Interviewer: What is the target?

Designer: The protein component of ribonuclease P from Alphaproteobacteria, part of the enzyme that trims precursor tRNA.

Interviewer: And the site?

Designer: A mostly helical surface, rich in arginine, with acidic and aromatic side chains mixed in. Structures and binding effects here are computed, not measured, and may be mistaken.

Interviewer: The target sequence is: MFSKPVKIKKRPDFLRIAKNGVKEVRSGLVLQALRRETPTESNPEPAIRIGYTASKKIGKAVVRNRAKRRLRALCAELLPVEGIHGFDYVVIARFKTAGAPYQKLFNELQDALRCIKNVAD

The starting antibody Fv, numbered sequentially along each chain, is: VH: EVQLVQSGAEVKKPGASVKVSCKASGFASNEGPTHWVRQRPGQGLEWIGWIVIIDGETMFDPKFQGKARITVDASISTAYLELSRLRSDDTAVYYCSRLTLIYWGQGTLVTVSS VL: AVVMTQTPLSLPVTLGQPASISCKSSQSLVSSYGYNFLNWFQQRPGQSPKRLIYLASTRDSGVPDRFSGSGSGTDFTLKISRVEAEDLGVYYCWQQWESPSTFGQGTKLEIK

The two are predicted to dock like this:
């Protein structure tokens, strides 16, 4: 439970992260990351938050839903190990997300998360 | 507590099939891949393949293509390895593993002898 | 498939001394961002494998800091700075850069 990321649901949160976050682009996905400034007393153990997006440009609803399911699976595997507590992440589907080999998407996301971790410190 | 619990040892004759189970519990998500790895007596580890549980995508090392089948029953958080047309050199311990081989099952000994 | 070659296959050691295991891949395992998709595993007699190191040099949680990984591209090394009795067993490298993922043959660490 403590390692489970909390889902971002509100459009203003997505917009804030898009505007202010660091961006890592890969052929199968885009990762955005932003450190939250959350008061310690109101959130003494800040959770990792995660959002998923897939624009209509990448395909119809079936394609977008498949892409998001794959991104959720990747994040469930990688964020508990590679995520930074107190961060908001958004993973954005690209044209290849629904059809690329899962191993390739996994490697790209892990690579992107490590790049964020190195910059954040 | 995070666990992978495998089914018990099997003794089979050449030509038979076997189905090994791997039940996952305590994981935050059951959506990522389950790997299968073989270890023949006195030998090294051999990656067999995996299944991505969320969409059923499988991948195999070519030497197991047609020999191995990997399936999942997500409703009970259980992955399966099925081996067909068993030969004596299929005798091995079979492991399941998750989270890029961080968590391992206890192994299932499959013995193939006449 | 990517072939992983470990040397030596058997490594006799004296307790308290360093040990070094080489792993070479037939293809590069490094991303364009500099991360190497190479893992190291330990298997003690009668036990399931245990991951020690991922991304070539990152120790997993709970792994003693006497274990270190290094290398890039096709050449990788696992080092144990001071071998302890509990370190005896077989060590494997594993690549996850290309499908199918492949193991090295293993290096048995044993007492001289």
């Amino acid at each position: 439970m403590f390692s489970k990321p909390v889902k971002i649901k509100k459009r203003p949160d997505f917009l804030r992260i898009a505007k202010n976050g660091v961006k890592e682009v890969r052929s199968g996905l885009v990762l955005q990351a932003l450190r939250r400034e959350t008061p310690t007393e109101s959130n003494p153990e800040p959770a990792i938050r995660i959002g998923y997006t897939a624009s209509k440009k990448i395909g119809k609803a079936v394609v977008r839903n498949r892409a998001k399911r794959r991104l959720r699976a990747l994040c469930a595997e990688l964020l508990p190990v590679e995520g930074i507590h107190g961060f908001d992440y958004v993973v954005i589907a690209r044209f290849k997300t629904a059809g690329a080999p899962y191993q390739k998407l996994f490697n790209e996301l892990q690579d992107a998360l490590r790049c964020i971790k190195n910059v954040a410190d | 507590e995070v666990q992978l619990v495998q089914s018990g040892a099997e003794v089979k004759k050449p030509g038979a099939s076997v189905k090994v189970s791997c039940k996952a519990s305590g994981f935050a998500s059951n959506e990522g891949p389950t790997h299968w790895v073989r270890q023949r007596p006195g030998q090294g580890l051999e990656w067999i393949g995996w299944i991505v549980i969320i969409d059923g995508e499988t991948m195999f090392d070519p030497k197991f293509q047609g020999k191995a089948r990997i399936t999942v029953d997500a409703s009970i958080s259980t992955a399966y390895l099925e081996l067909s047309r068993l030969r004596s050199d299929d005798t091995a311990v079979y492991y399941c593993s998750r989270l890029t081989l961080i968590y391992w099952g206890q192994g299932t000994l499959v013995t193939v002898s006449s | 498939a990517v072939v992983m070659t470990q040397t030596p296959l058997s490594l006799p050691v004296t307790l308290g001394q360093p040990a070094s295991i080489s792993c070479k891949s037939s293809q590069s395992l490094v991303s364009s961002y500099g991360y190497n998709f190479l893992n190291w595993f330990q298997q003690r007699p009668g036990q399931s494998p245990k991951r020690l190191i991922y991304l070539a040099s990152t120790r997993d949680s709970g792994v003693p800091d006497r274990f270190s990984g290094s290398g890039s591209g096709t050449d990788f090394t696992l080092k144990i700075s001071r071998v302890e009795a509990e370190d005896l067993g077989v060590y494997y490298c594993w690549q996850q850069w290309e499908s199918p993922s492949t193991f090295g043959q293993g290096t048995k660490l044993e007492i001289k």

What happens with heavy p.Trp50Arg + light p.Gln96Tyr?

Designer: The pair is predicted to impair binding severely. In the baseline, our best design so far, Trp50 in CDR-H2 rests against target Tyr102 and Gln103, and the backbone of Gln96 in CDR-L3 hydrogen-bonds to target Asn107. Afterward no reliable bound arrangement emerges. Lost aromatic packing or added bulk could be responsible.

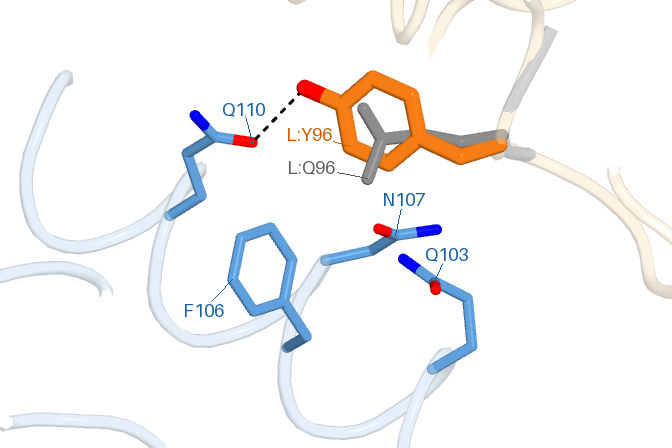
Light p.Gln96Tyr near target Gln103, Phe106 and Asn107, with the old side chain gray, the new one orange and the target blue. These views use one predicted model apiece and draw its polar contacts as dashes; the text follows the consensus of the predictions, so the two can differ.

Interviewer: And heavy p.Glu57Val, in CDR-H2?

Designer: This is predicted to impair binding sharply. Glu57 forms a salt bridge with target Arg70 and a hydrogen bond to the backbone of target Tyr102. Valine's side chain can do neither, which probably explains why the complex becomes uncertain.

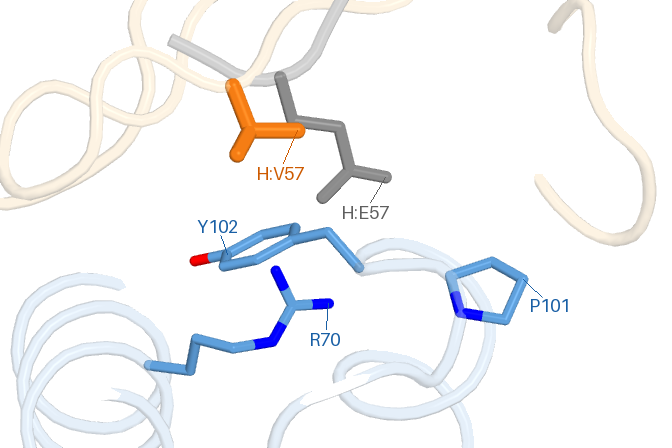
Heavy p.Glu57Val beside target Arg70, Pro101 and Tyr102.

Interviewer: What about heavy p.Glu31Met + light p.Thr58Glu?

Designer: Together they are predicted to impair binding. In CDR-H1, methionine settles against target Ala73, which glutamate only grazed. In CDR-L2, Glu58 replaces threonine's hydrogen bond to target Arg114 with a salt bridge. Both look favorable, so the contacts leave the loss unexplained.

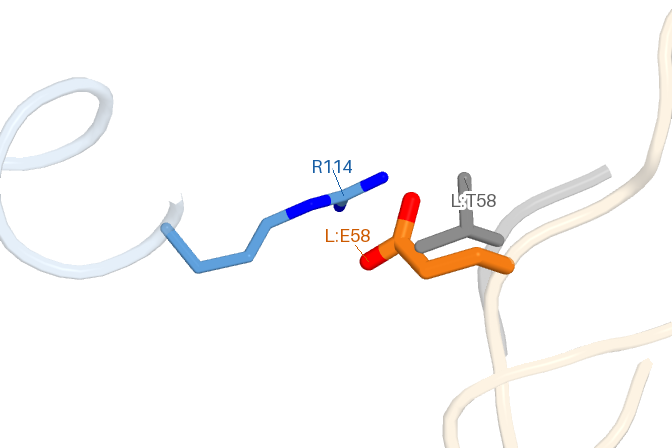
Light p.Thr58Glu beside target Arg114.

Interviewer: How does heavy p.Glu31Asp + p.Ile102Leu fare?

Designer: It is predicted to improve binding and becomes the baseline. Asp31 lies closer against target Ala73 while keeping a negative charge near the arginines. Heavy position 102, in CDR-H3, makes no lasting target contact either way. Light Tyr54 gains contact with target Val81, while heavy Thr100 loses target Phe106. Neither substitution can take sole credit.

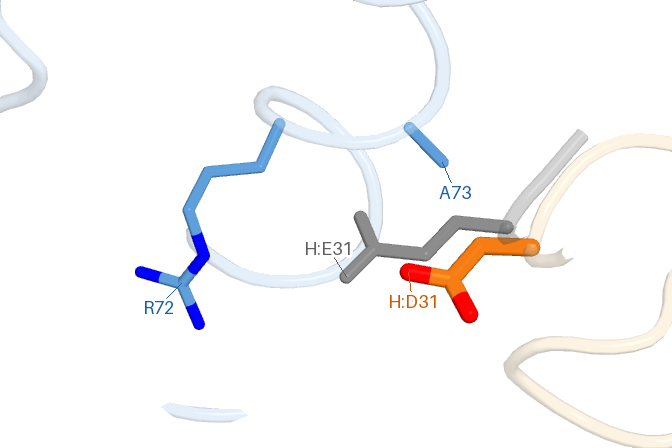
Heavy p.Glu31Asp near target Arg72 and Ala73.

Interviewer: What does light p.Gln96Asn do?

Designer: Predicted binding stays about level, so the baseline stands. Glutamine bonds to target Asn107 through both backbone and side chain, whereas asparagine uses its backbone to bond to target Gln103 and Asn107. The exchange seems to balance out.

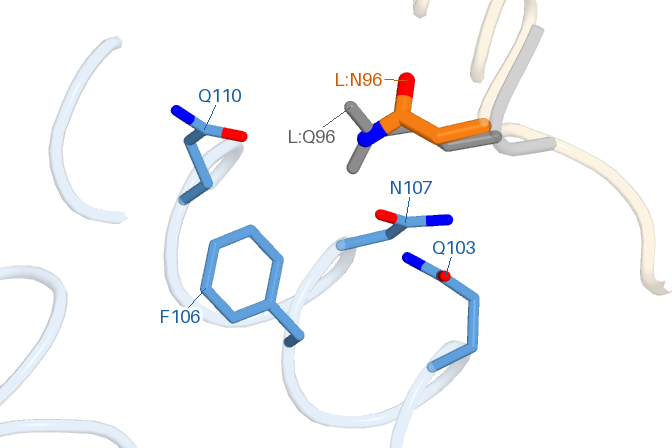
Light p.Gln96Asn near target Gln103, Phe106 and Asn107.

Interviewer: And light p.Ser31Thr + p.Leu55Thr?

Designer: This design is predicted to impair binding greatly. Ser31 in CDR-L1 hydrogen-bonds to target Asp111, and Leu55 in CDR-L2 nestles against target Gln110 and Arg114. With both threonines, the antibody cannot be placed reliably. Branching might crowd the first position, or a shorter, polar residue might underfill the second.

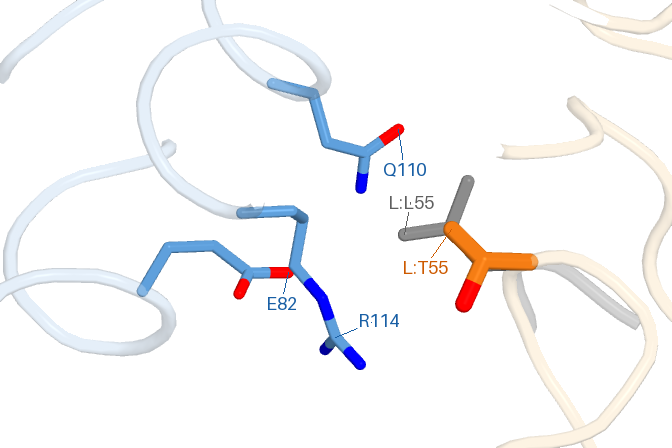
Light p.Leu55Thr near target Glu82, Gln110 and Arg114.

Interviewer: What of light p.Tyr33Asn + p.Tyr35Phe, both in CDR-L1?

Designer: Little change in binding is predicted, and neither is kept. Asn33 gives up tyrosine's contacts with target Val25 and Arg26 but gains a hydrogen bond to target Asp111. Phe35 loses hydrogen bonds to target Arg114 and Asn118, yet its ring still covers Asp111 and Arg114 and adds Cys115. Some packing fades at light Tyr54 and Thr58. The hydroxyls appear dispensable in this combination.

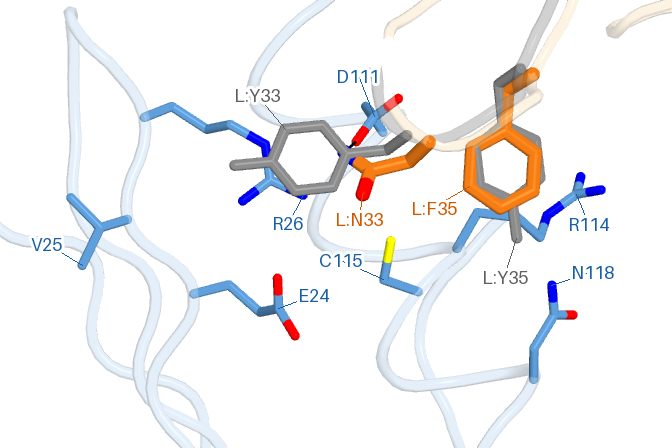
Light p.Tyr33Asn + p.Tyr35Phe near target Arg26, Asp111, Arg114 and Asn118.

Interviewer: How about heavy p.Val52Ile, in CDR-H2?

Designer: The substitution is predicted to improve binding, and it carries forward. Both residues lean on target Tyr102, but isoleucine's extra carbon may fill the space better. The neighbors shift too: heavy Ser29 reaches target Ala76, heavy Ile54 reaches target Arg72, and heavy Glu57 gains a salt bridge to target Arg66. Meanwhile heavy Asp31 leaves target Ala73, and heavy Asp55 loses its packing against Arg66 and its bridge to Arg70.

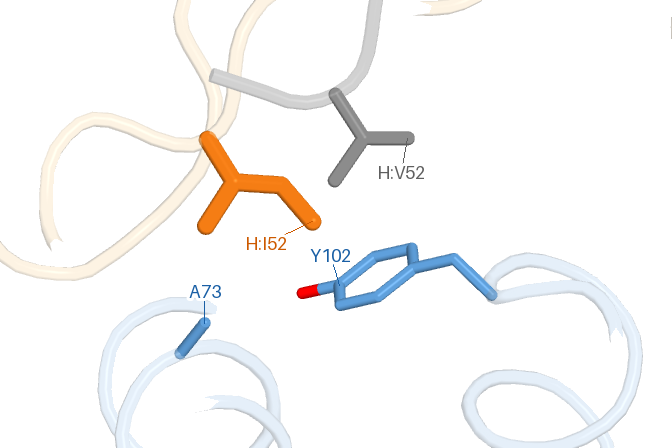
Heavy p.Val52Ile beside target Ala73 and Tyr102.

Interviewer: And light p.Leu55Gln?

Designer: It is predicted to impair binding badly. Leucine's packing against target Gln110 and Arg114 gives way to an unresolved complex. Considering the earlier threonine design as well, I infer that this spot prefers a nonpolar side chain against the carbon stretches of those residues.

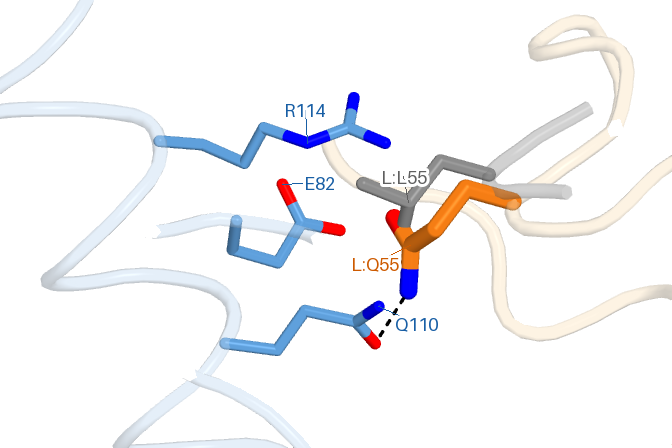
Light p.Leu55Gln near target Glu82, Gln110 and Arg114.

Interviewer: What comes of light p.Tyr33Ser + p.Glu98Tyr?

Designer: The combination is predicted to impair binding. Ser33 hydrogen-bonds to target Arg26 and Asp111, where tyrosine packed against them. In CDR-L3, Glu98 brushed target Gln103, while Tyr98 finds no stable partner. A few contacts appear elsewhere, but the heavy chain loses some with target Phe2, Arg72 and Ala76. New hydrogen bonds may not repay the lost packing.

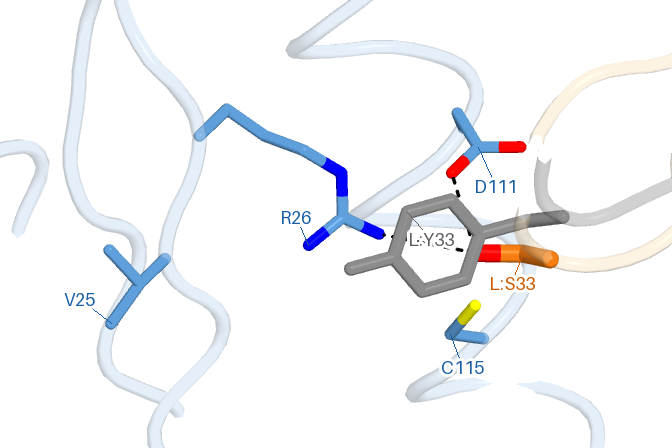
Light p.Tyr33Ser near target Arg26, Asp111 and Cys115.

Interviewer: And heavy p.Pro33Tyr + p.Asp55Gly?

Designer: These are predicted to impair binding substantially. Pro33 in CDR-H1 sits against target Glu77 and Tyr102; tyrosine keeps Glu77, adding a backbone hydrogen bond, but exchanges Tyr102 for Leu74. Gly55 in CDR-H2 forfeits aspartate's salt bridge to target Arg66 and hardly reaches Arg69. Heavy Ser29 and Ile54 lose packing too, suggesting that both loops are disturbed.

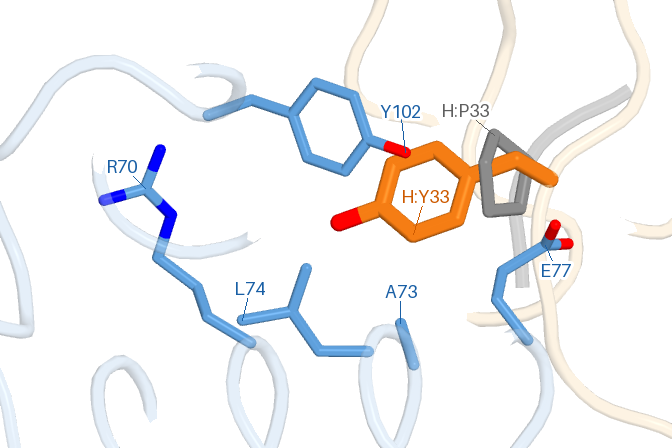
Heavy p.Pro33Tyr near target Leu74, Glu77 and Tyr102.

Interviewer: What about heavy p.Thr100Ser + light p.Tyr33Glu?

Designer: This pair is predicted to improve binding and joins the baseline. Ser100 in CDR-H3 keeps threonine's hydrogen bonds to target Glu77 but no longer touches target Phe106, which light Phe37 picks up. Glu33 trades target Arg26 for Cys115 and stays against Asp111, despite their like charges. Light Tyr54 gains a hydrogen bond to target Arg114, and light Trp97 meets target Asn107. These gains may outweigh the repulsion, though the two substitutions cannot be separated.

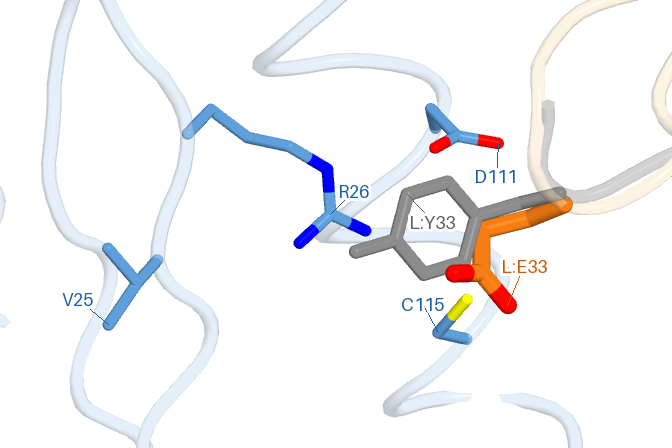
Light p.Tyr33Glu near target Arg26, Asp111 and Cys115.

Interviewer: How does light p.Phe37Trp, in CDR-L1, turn out?

Designer: It is predicted to impair binding drastically. Phenylalanine fits against target Phe106, Asn107 and Gln110, while tryptophan yields no dependable complex. The larger ring probably lacks room.

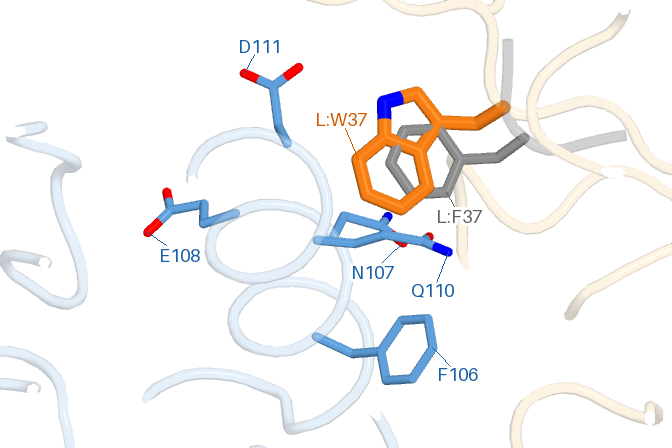
Light p.Phe37Trp near target Phe106, Asn107 and Gln110.

Interviewer: And light p.Gln96Asn on this baseline?

Designer: Here it is predicted to impair binding. Gln96 now packs against target Phe106, which the shorter asparagine misses, although the backbone bond to target Gln103 survives. Heavy Asp31 also loses packing against target Arg72. A previously neutral substitution seems costly once the side chain has a different job.

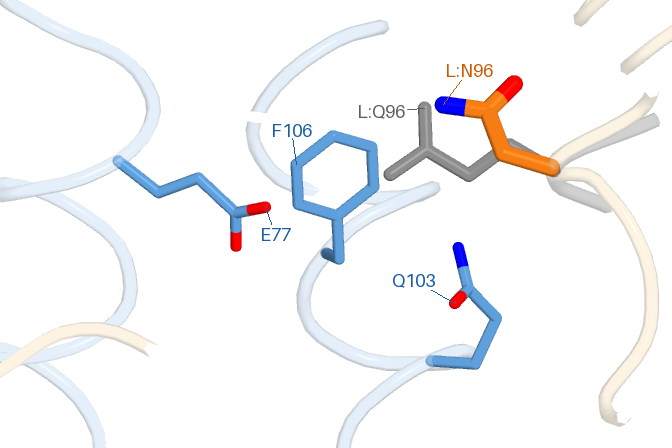
Light p.Gln96Asn near target Glu77, Gln103 and Phe106.

Interviewer: Which design is best overall?

Designer: The one with heavy p.Glu31Asp + p.Val52Ile + p.Thr100Ser + p.Ile102Leu + light p.Tyr33Glu. It is predicted to improve binding greatly over the start, with a confidently modelled interface.

Its sequence is: VH: EVQLVQSGAEVKKPGASVKVSCKASGFASNDGPTHWVRQRPGQGLEWIGWIIIIDGETMFDPKFQGKARITVDASISTAYLELSRLRSDDTAVYYCSRLSLLYWGQGTLVTVSS VL: AVVMTQTPLSLPVTLGQPASISCKSSQSLVSSEGYNFLNWFQQRPGQSPKRLIYLASTRDSGVPDRFSGSGSGTDFTLKISRVEAEDLGVYYCWQQWESPSTFGQGTKLEIK

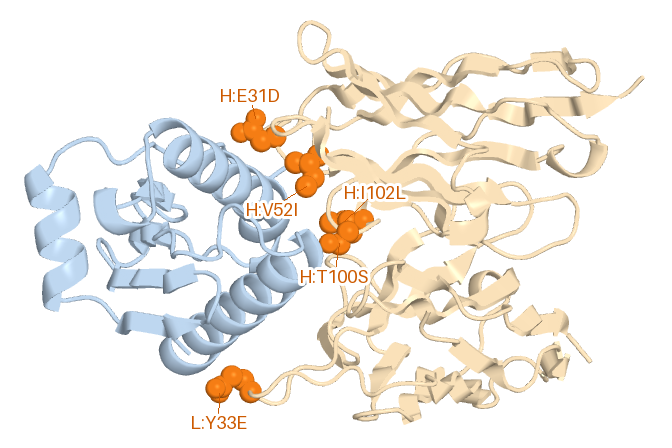
The final complex, with the target pale blue, the binder pale orange and side chains that differ from the start as orange spheres.

Interviewer: So what does this target want from a binder?

Designer: The predictions favor acidic residues at heavy 31, 55 and 57, facing target Arg66, Arg70 and Arg72, with the clearest evidence for Glu57. They favor nonpolar packing around target Tyr102 from heavy Pro33, Trp50 and Ile52, and a small hydroxyl residue at heavy 100 for target Glu77. On the light chain, they favor Phe37 and Gln96 against target Phe106, Leu55 against target Gln110 and Arg114, and a ring at 35, while 33 can vary. They argue against removing the CDR-H2 acids, making light 55 polar, enlarging light 37, or assuming that a new salt bridge or hydrogen bond guarantees a gain.